Biochemist: Our target is the dynein light chain of Cafeteria roenbergensis: MSDTKRVRIGTAVVNISTMSPAMARQAVDLATKAVRNEFTEKEMAAAIKAGMKELHPADTWHCFVGRKFSCYVSYEDGKFIYFYLGQMGVVVFAS

The starting binder is an antibody Fv: VH: QVQLQQPGAELVKPGASVKLSCKASGYNSKYYMFHWVKQRPGHGLEWIGEINPHNSSTNYNEKIQKKATLTADKSSSTAFMQLSSLTSEDSAVYYCARDLLALAFKVWGAGTTVTVSS VL: DILLTQSPAILSVSPGERVSFSCRASQSVLGGVHWYQQRTNGSPRLLIKYASQTVSGIPSRFSGSGSGTDFTLSINSVESEDIANYYCQQTYSDEITFGSGTKLEIK

Predicted starting complex, target first:
Amino acid sequence: MSDTKRVRIGTAVVNISTMSPAMARQAVDLATKAVRNEFTEKEMAAAIKAGMKELHPADTWHCFVGRKFSCYVSYEDGKFIYFYLGQMGVVVFAS
Amino acid sequence: QVQLQQPGAELVKPGASVKLSCKASGYNSKYYMFHWVKQRPGHGLEWIGEINPHNSSTNYNEKIQKKATLTADKSSSTAFMQLSSLTSEDSAVYYCARDLLALAFKVWGAGTTVTVSS
Amino acid sequence: DILLTQSPAILSVSPGERVSFSCRASQSVLGGVHWYQQRTNGSPRLLIKYASQTVSGIPSRFSGSGSGTDFTLSINSVESEDIANYYCQQTYSDEITFGSGTKLEIK
């Protein structure tokens, strides 16, 4: 599979994911619903973090939301996703 | 622990309006939404819509005739649904529910039974 | 929107039997459906989310499976307290929908 092939989950364009399909869908669903309910970027990051903790309570979750940023983080194997909803970038990971 | 309190029954006349309430007890994050679900006697569950109680953003079921207007009062942690121009088809139990970003509806009210009769 | 069809409308079983509830979606539901129990005069109670994920406080006799368009809720040993209506729900699309329901009766 070419690295240039666009991967989509709903309306999200996945940049990179180490997550299982189910976990990736959960992260994307949280973000999509936050946008639909007109959350600010700060509220969105907080809600996604809280939602992932509810779904996976054994892990410690983090979330970045914004239109222009770079990040370099350590994360648990299989628990990182970076996707876009339109121009909005969303990073979700466990450490 | 969050609980949702709804009045048990409302008796109204055809053509009138009614405003149903759903009060959340327990401290809530602004990330939890209110949802409303209709159940006619002998029928299944029908999603009406949702409201963000902190910014009043609403989304409605576009497949049904709009009867409902959703509002919220964040200071009292209460959501409201006003049903207008009532007919016998609006006789139903109306549930409110909450969950984080509508992942799955974990918390439900006991429902308000609305009876539309002459 | 996504139509959820549940079959059969009524299941009648004896205590201790295994029972399965079927939910079929009109199109693929990525992430699966959620399952609810509703006893007579009660409000819905979440049993299973995302097709197969357990919910805290729900007896282990309840389980879920399936993907794509076909989903199943199972009770491995039915108890009298399980007399209820069972509904599937999808939240994948913007318009949340529920299945038509299956009533469980105990012989």

Where does it sit?

Structural biologist: Across a mostly helical face, where leucines, alanines and a loop phenylalanine lie among charged and polar residues. Every structure and binding effect we discuss is inferred by computation, not observed. Binder residues carry HC or LC, for heavy or light chain; the rest are the target's. Numbering is sequential along each chain.

Biochemist: Take HC methionine 33 to histidine with HC asparagine 59 to tyrosine. Is binding increased, decreased or unchanged?

Structural biologist: Greatly decreased, by prediction. HC Met33 originally rests against target Asn37, while HC Asn59 hydrogen-bonds to it and packs on Arg36. The mutant has no reliable pose, so its contacts can't explain the loss. The starting design remains our reference, the best so far.

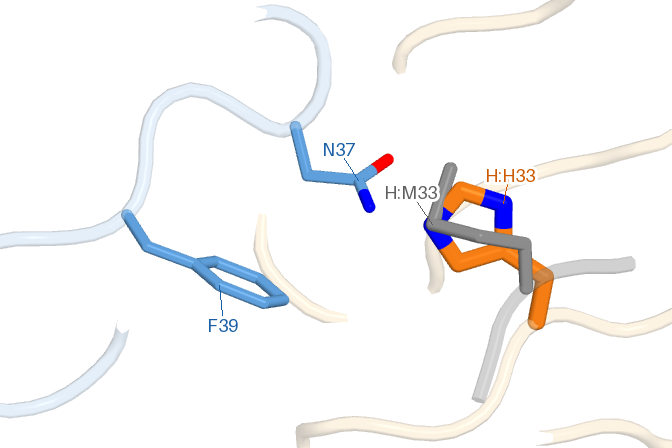
HC methionine 33 to histidine near target Asn37 and Phe39, with the old side chain gray, the new one orange and target residues blue. Only one of the repeated predictions is pictured each time, with dashes for its possible hydrogen bonds; the text follows the consensus of the predictions, so the two can differ.

Biochemist: Assume HC tyrosine 31 to aspartate and LC tyrosine 50 to phenylalanine. Is binding predicted to drop?

Structural biologist: Yes, predicted to drop steeply. In the reference, HC Tyr31 lies against target Phe39, Glu43, Ala46 and Ala47, and LC Tyr50 against Gln26. The mutant can't be placed with confidence, but a carboxylate plausibly suits neither that greasy patch nor Glu43.

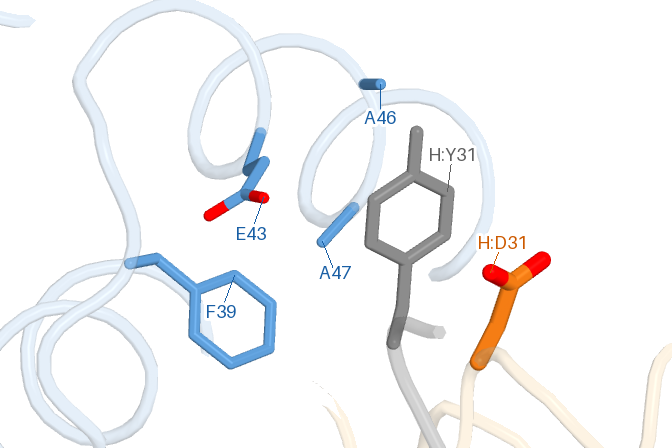
HC tyrosine 31 to aspartate, laid onto the reference pose, with target Phe39, Glu43, Ala46 and Ala47.

Biochemist: Does HC tyrosine 31 to serine, with LC glycine 31 to asparagine, disrupt association?

Structural biologist: Yes, modelled association weakens. HC Ser31 keeps only target Ala47, probably being too short to cover the patch, while LC Asn31 grazes Ala22 instead of Arg25. HC Glu50 also switches its salt bridge from Arg36 to Lys33.

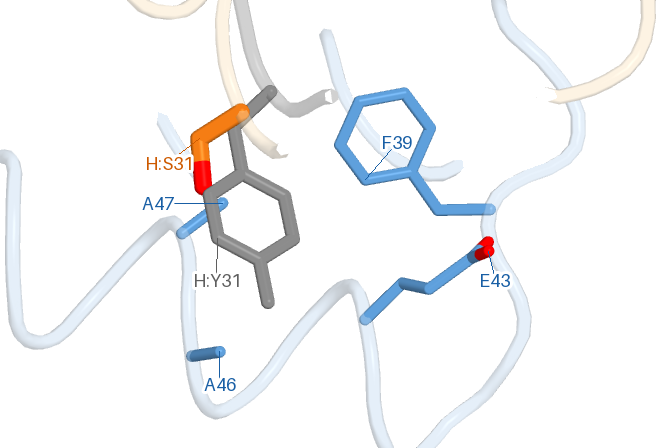
HC tyrosine 31 to serine beside target Phe39, Glu43, Ala46 and Ala47.

Biochemist: If the reference acquires HC tyrosine 31 to alanine and HC asparagine 52 to glutamine, which way does binding move?

Structural biologist: Far downward, the prediction says. No trustworthy pose emerges. Alanine removes the ring, and the longer glutamine might spoil the hydrogen bond from HC Asn52 to the backbone of target Asn37.

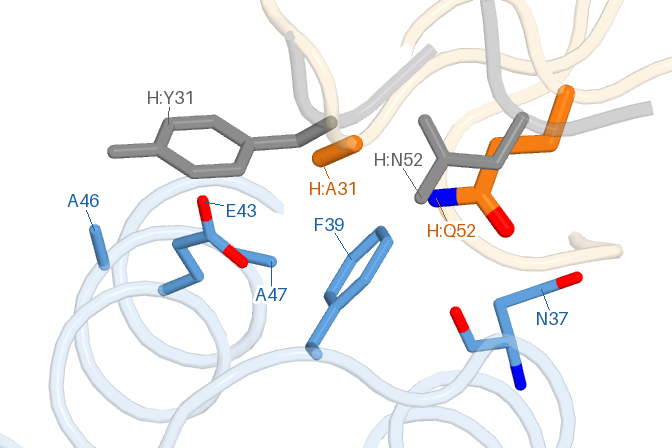
HC tyrosine 31 to alanine and HC asparagine 52 to glutamine, with target Asn37, Phe39, Glu43, Ala46 and Ala47.

Biochemist: Do HC aspartate 99 to histidine and HC leucine 101 to valine do anything to binding?

Structural biologist: Yes, they weaken predicted binding severely. HC Asp99 sits near the like-charged target Glu54, while HC Leu101 nestles among target Leu30, Lys33, Ala34, Phe39 and Ala47. The mutant's placement is uncertain, but shorter valine may underfill that hollow, outweighing any relief from repulsion.

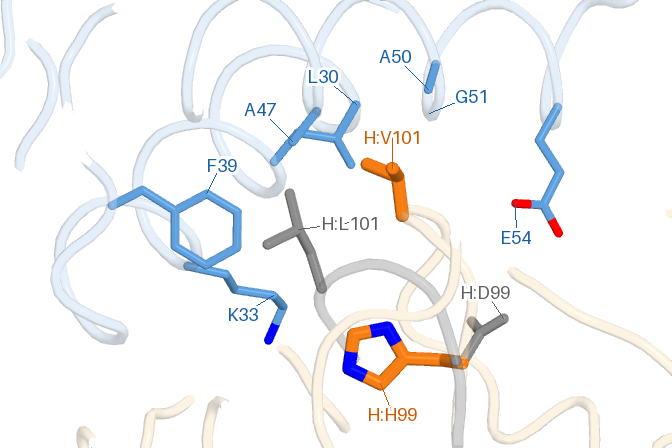
HC leucine 101 to valine and HC aspartate 99 to histidine, laid onto the reference pose, with target Leu30, Lys33, Phe39, Ala47, Ala50, Gly51 and Glu54.

Biochemist: Does HC leucine 101 to phenylalanine, with LC tyrosine 50 to phenylalanine, make the binder stickier?

Structural biologist: No, it's predicted to be much less sticky, with no dependable pose. A rigid ring may crowd the hollow that leucine fits, although the lost LC hydroxyl could also matter.

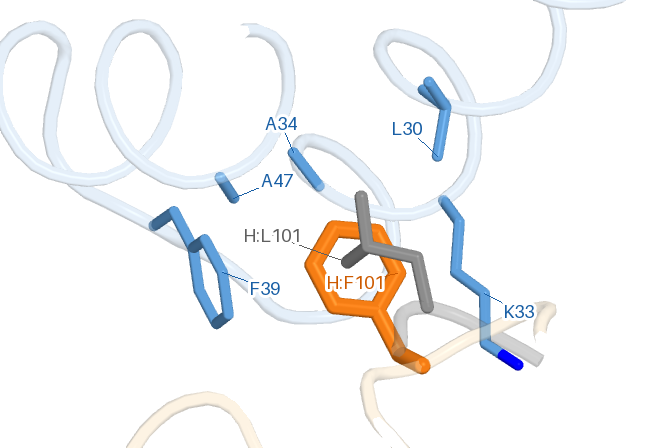
HC leucine 101 to phenylalanine among target Leu30, Lys33, Ala34, Phe39 and Ala47.

Biochemist: How would you classify HC tyrosine 31 to glutamate with HC asparagine 55 to glycine?

Structural biologist: As a large decrease in computed binding. The pose is unresolved, but glutamate would bring negative charge toward target Glu43. Glycine also removes the HC Asn55 side chain, at a position that hydrogen-bonds to the backbone of Asn37 and Glu38.

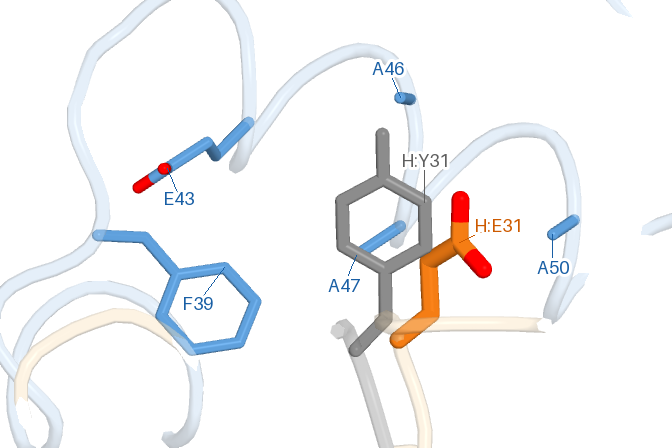
HC tyrosine 31 to glutamate with target Phe39, Glu43, Ala46, Ala47 and Ala50.

Biochemist: Suppose we have HC asparagine 28 to threonine and HC asparagine 55 to lysine. Should binding fall?

Structural biologist: No, it's predicted to rise, and this mutant becomes the reference. HC Lys55 trades those backbone bonds for packing on target Phe39 and a salt bridge with Glu43, which suits a long hydrocarbon stem with a positive tip. LC Tyr50 also gains a hydrogen bond to Asp29. HC residue 28 makes no steady contact either way, so lysine is the likelier cause, though it isn't tested alone.

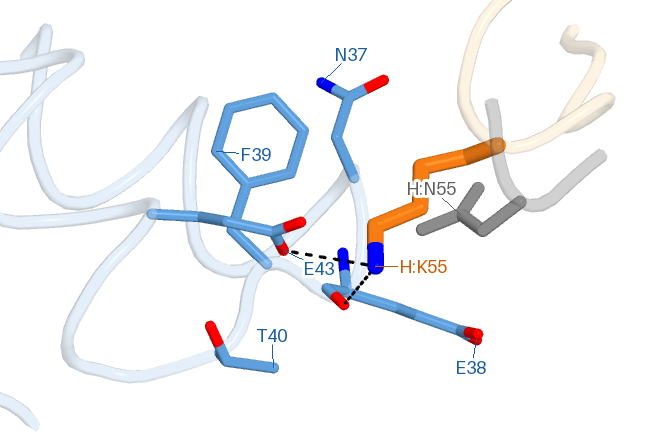
HC asparagine 55 to lysine with target Asn37, Glu38, Phe39, Thr40 and Glu43.

Biochemist: Is association disrupted by LC valine 55 to glutamate and LC tyrosine 92 to phenylalanine?

Structural biologist: No, predicted association improves, and both swaps join the reference. LC residue 55 has no lasting target contact before or after, and LC residue 92 keeps its backbone hydrogen bond to Arg36. LC Tyr50 gains packing on Asp29, but the swapped residues' own contacts don't explain the gain.

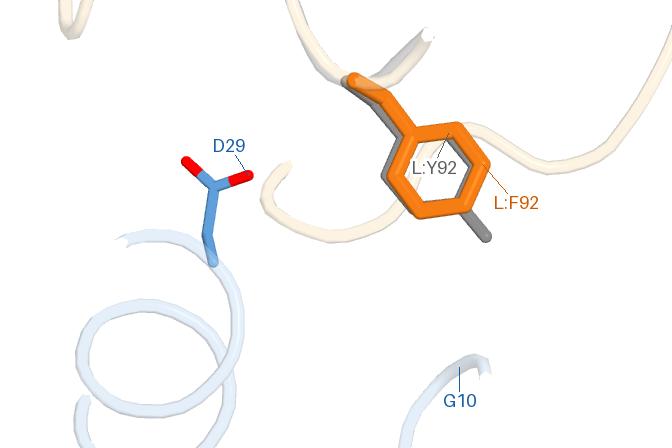
LC tyrosine 92 to phenylalanine with target Gly10 and Asp29.

Biochemist: Give that reference LC serine 93 to alanine and LC aspartate 94 to glutamate. Where does binding go?

Structural biologist: Downward, in the prediction. LC Ala93 loses a glancing touch on target Arg36, while LC Glu94 keeps the packing there and adds a salt bridge. However, LC Thr91 and the HC Ala102 backbone lose their hydrogen bonds to Lys33, which may cost more than the bridge repays.

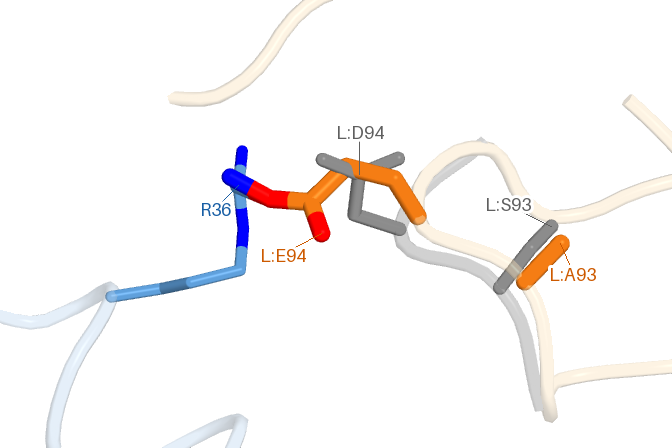
LC aspartate 94 to glutamate and LC serine 93 to alanine beside target Arg36, with the old binder laid onto the new pose.

Biochemist: Does HC lysine 55 to arginine, with LC threonine 91 to asparagine, have any effect?

Structural biologist: Yes, computed binding weakens. HC Arg55 keeps the bridge to target Glu43 but loses the Phe39 packing. LC Asn91 gives up the Lys33 hydrogen bond and merely brushes Arg25 and Asp29. Either swap could be responsible.

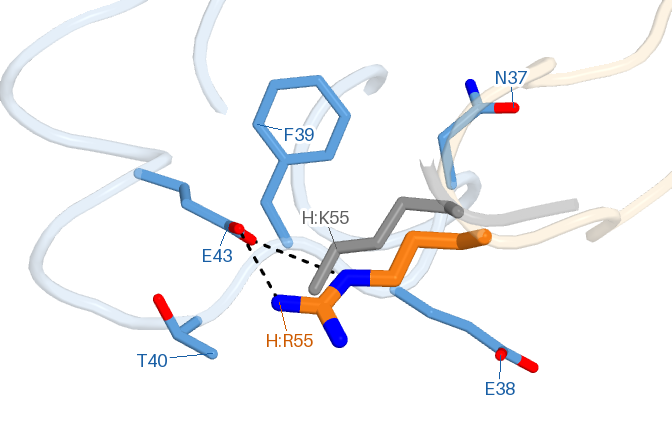
HC lysine 55 to arginine with target Asn37, Glu38, Phe39, Thr40 and Glu43.

Biochemist: Is the binder stickier with LC tyrosine 50 to asparagine and LC aspartate 94 to leucine?

Structural biologist: No, far less sticky, as modelled. LC Tyr50 spans target Gln26, Asp29 and Leu55 and hydrogen-bonds to Asp29, whereas asparagine only skims Gln26 and Leu55. LC Leu94 still lies against Arg36, but without a complementary charge.

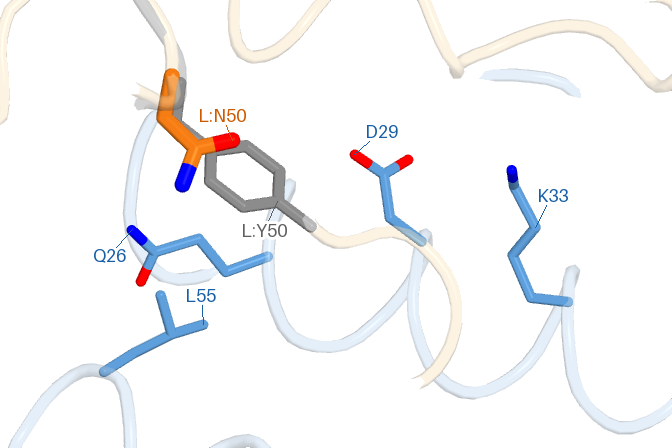
LC tyrosine 50 to asparagine with target Gln26, Asp29, Lys33 and Leu55.

Biochemist: HC aspartate 99 to threonine with LC tyrosine 50 to leucine: increased, decreased or unchanged?

Structural biologist: Predicted binding is sharply decreased. HC Thr99 removes the like charge near target Glu54 but makes no steady contact. LC Leu50 still packs on Gln26 and Leu55, yet loses Asp29, and the hydrogen bonds to Lys33 go too. Hydrophobic bulk alone seems a poor substitute for tyrosine.

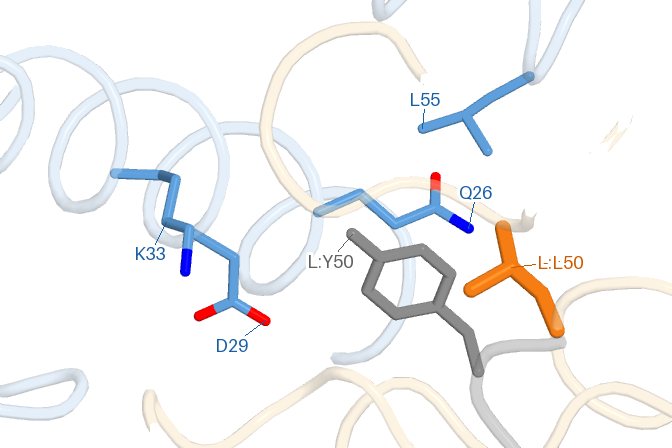
LC tyrosine 50 to leucine with target Gln26, Asp29, Lys33 and Leu55.

Biochemist: Assume HC leucine 100 to methionine and LC glutamine 53 to phenylalanine. Is a drop expected?

Structural biologist: Yes, a large one is predicted. HC residue 100 moves from target Ala50 and Gly51 to Glu54. LC Phe53 meets Ala22, but its ring can't replace glutamine's hydrogen bonds to Gln26 and the Leu55 backbone. The Lys33 hydrogen bonds disappear again.

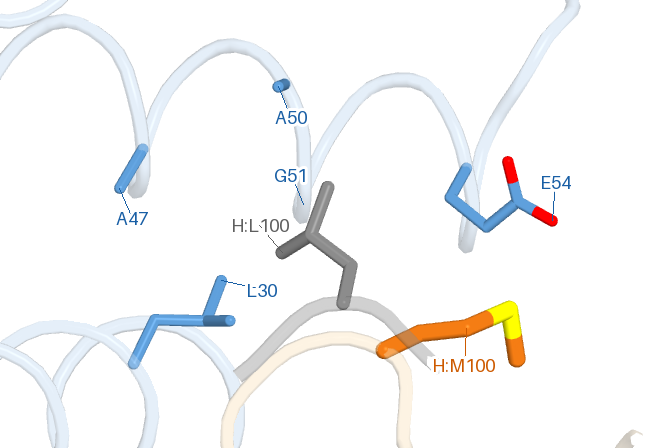
HC leucine 100 to methionine with target Leu30, Ala47, Ala50, Gly51 and Glu54.

Biochemist: Do HC serine 57 to asparagine and HC leucine 103 to tyrosine disrupt association?

Structural biologist: No, they're predicted to promote it, making this the new reference. HC Ser57 scarcely reaches target Asn37, whereas asparagine hydrogen-bonds to its backbone. HC Tyr103 exchanges leucine's contact with target Leu30 for packing on Lys33 and a hydrogen bond to Asn37. Both longer polar side chains plausibly help, although HC Lys55 slips off Phe39.

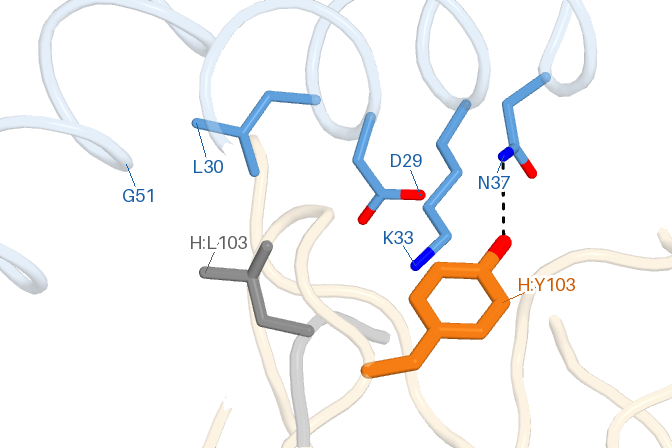
HC leucine 103 to tyrosine with target Asp29, Leu30, Lys33, Asn37 and Gly51.

Biochemist: If it then acquires HC tyrosine 31 to phenylalanine and HC aspartate 99 to isoleucine, which way does binding move?

Structural biologist: Steeply downward, by prediction. HC Phe31 keeps tyrosine's packing partners, and HC Ile99 sheds the charge near target Glu54 without gaining a contact. But the pose shifts, and HC Ala102 and HC Tyr103 lose their hold on Lys33. Perhaps aspartate supports its loop's shape, though the missing hydroxyl can't be excluded.

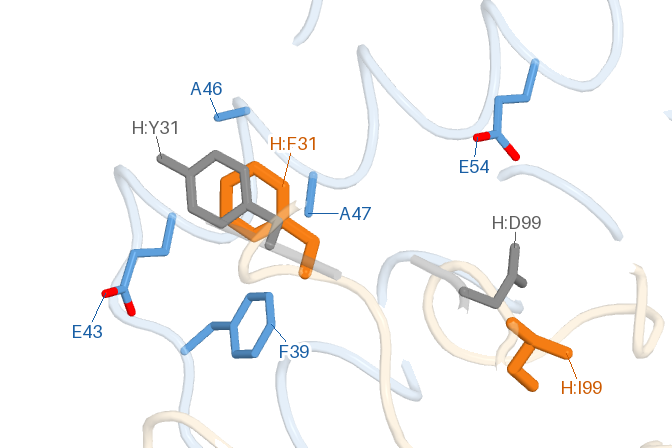
HC tyrosine 31 to phenylalanine and HC aspartate 99 to isoleucine, with target Phe39, Glu43, Ala46, Ala47 and Glu54.

Biochemist: Do HC methionine 33 to aspartate and HC histidine 54 to lysine change binding at all?

Structural biologist: Yes, they're expected to weaken it. HC Met33 only grazes target Asn37 in this reference; aspartate hydrogen-bonds to it and forms a salt bridge with Lys33. HC Lys54 loses histidine's faint touch on Glu43. The pose shifts, parting HC Tyr31 from Glu43 and HC Asn57 from the Asn37 backbone, which may outweigh the new bonds.

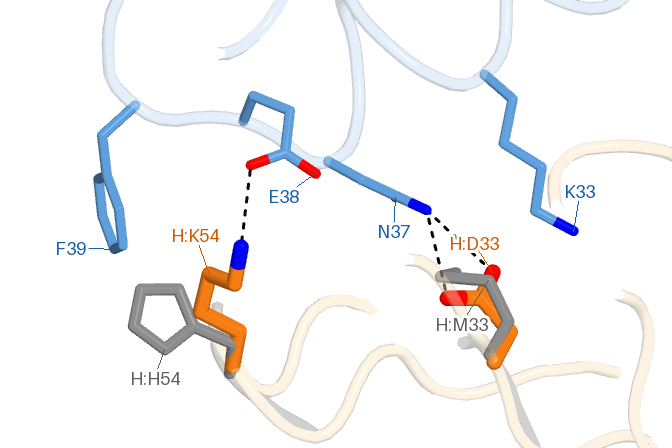
HC methionine 33 to aspartate and HC histidine 54 to lysine, with target Lys33, Asn37, Glu38 and Phe39 and the old binder laid onto the new pose.

Biochemist: Which design is best overall?

Structural biologist: The one carrying HC Thr28, Lys55, Asn57 and Tyr103, with LC Glu55 and Phe92. It has a confidently modelled interface and is predicted to bind far better than the start.

Its sequence is: VH: QVQLQQPGAELVKPGASVKLSCKASGYTSKYYMFHWVKQRPGHGLEWIGEINPHKSNTNYNEKIQKKATLTADKSSSTAFMQLSSLTSEDSAVYYCARDLLAYAFKVWGAGTTVTVSS VL: DILLTQSPAILSVSPGERVSFSCRASQSVLGGVHWYQQRTNGSPRLLIKYASQTESGIPSRFSGSGSGTDFTLSINSVESEDIANYYCQQTFSDEITFGSGTKLEIK

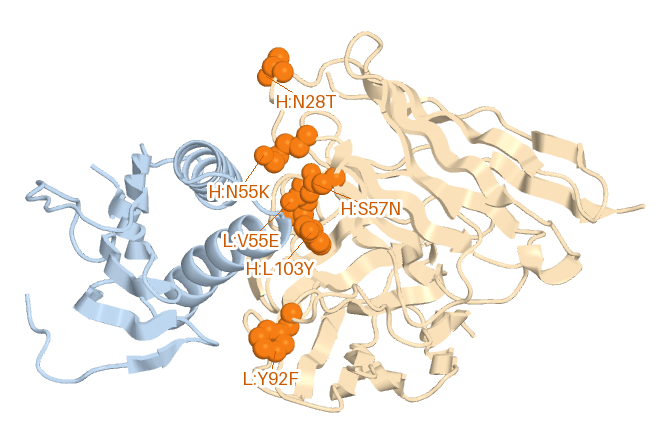
The final complex, with the target pale blue, the binder pale orange and side chains that differ from the start as orange spheres.

Biochemist: So what does this target want from a binder?

Structural biologist: The predictions favor a fitted hydrophobic center: HC Leu101 in the hollow by target Leu30 and Phe39, HC Tyr31 over Ala46 and Ala47, and HC Leu100 against Ala50. Around it they favor matched polar partners: HC Lys55 for Glu43, HC Asn57, Asn59 and Tyr103 for Asn37, LC Tyr50 for Asp29, LC Gln53 for Gln26, and LC Asp94 for Arg36.

The swaps come in pairs, so individual preferences remain inferences. Still, the predictions argue against small or acidic residues at HC 31, resizing HC 101, replacing LC Tyr50, or assuming HC Asp99 must go because it lies near Glu54. They also favor keeping the hydrogen bonds from LC Thr91 and HC Ala102 to target Lys33 over adding salt bridges at their expense.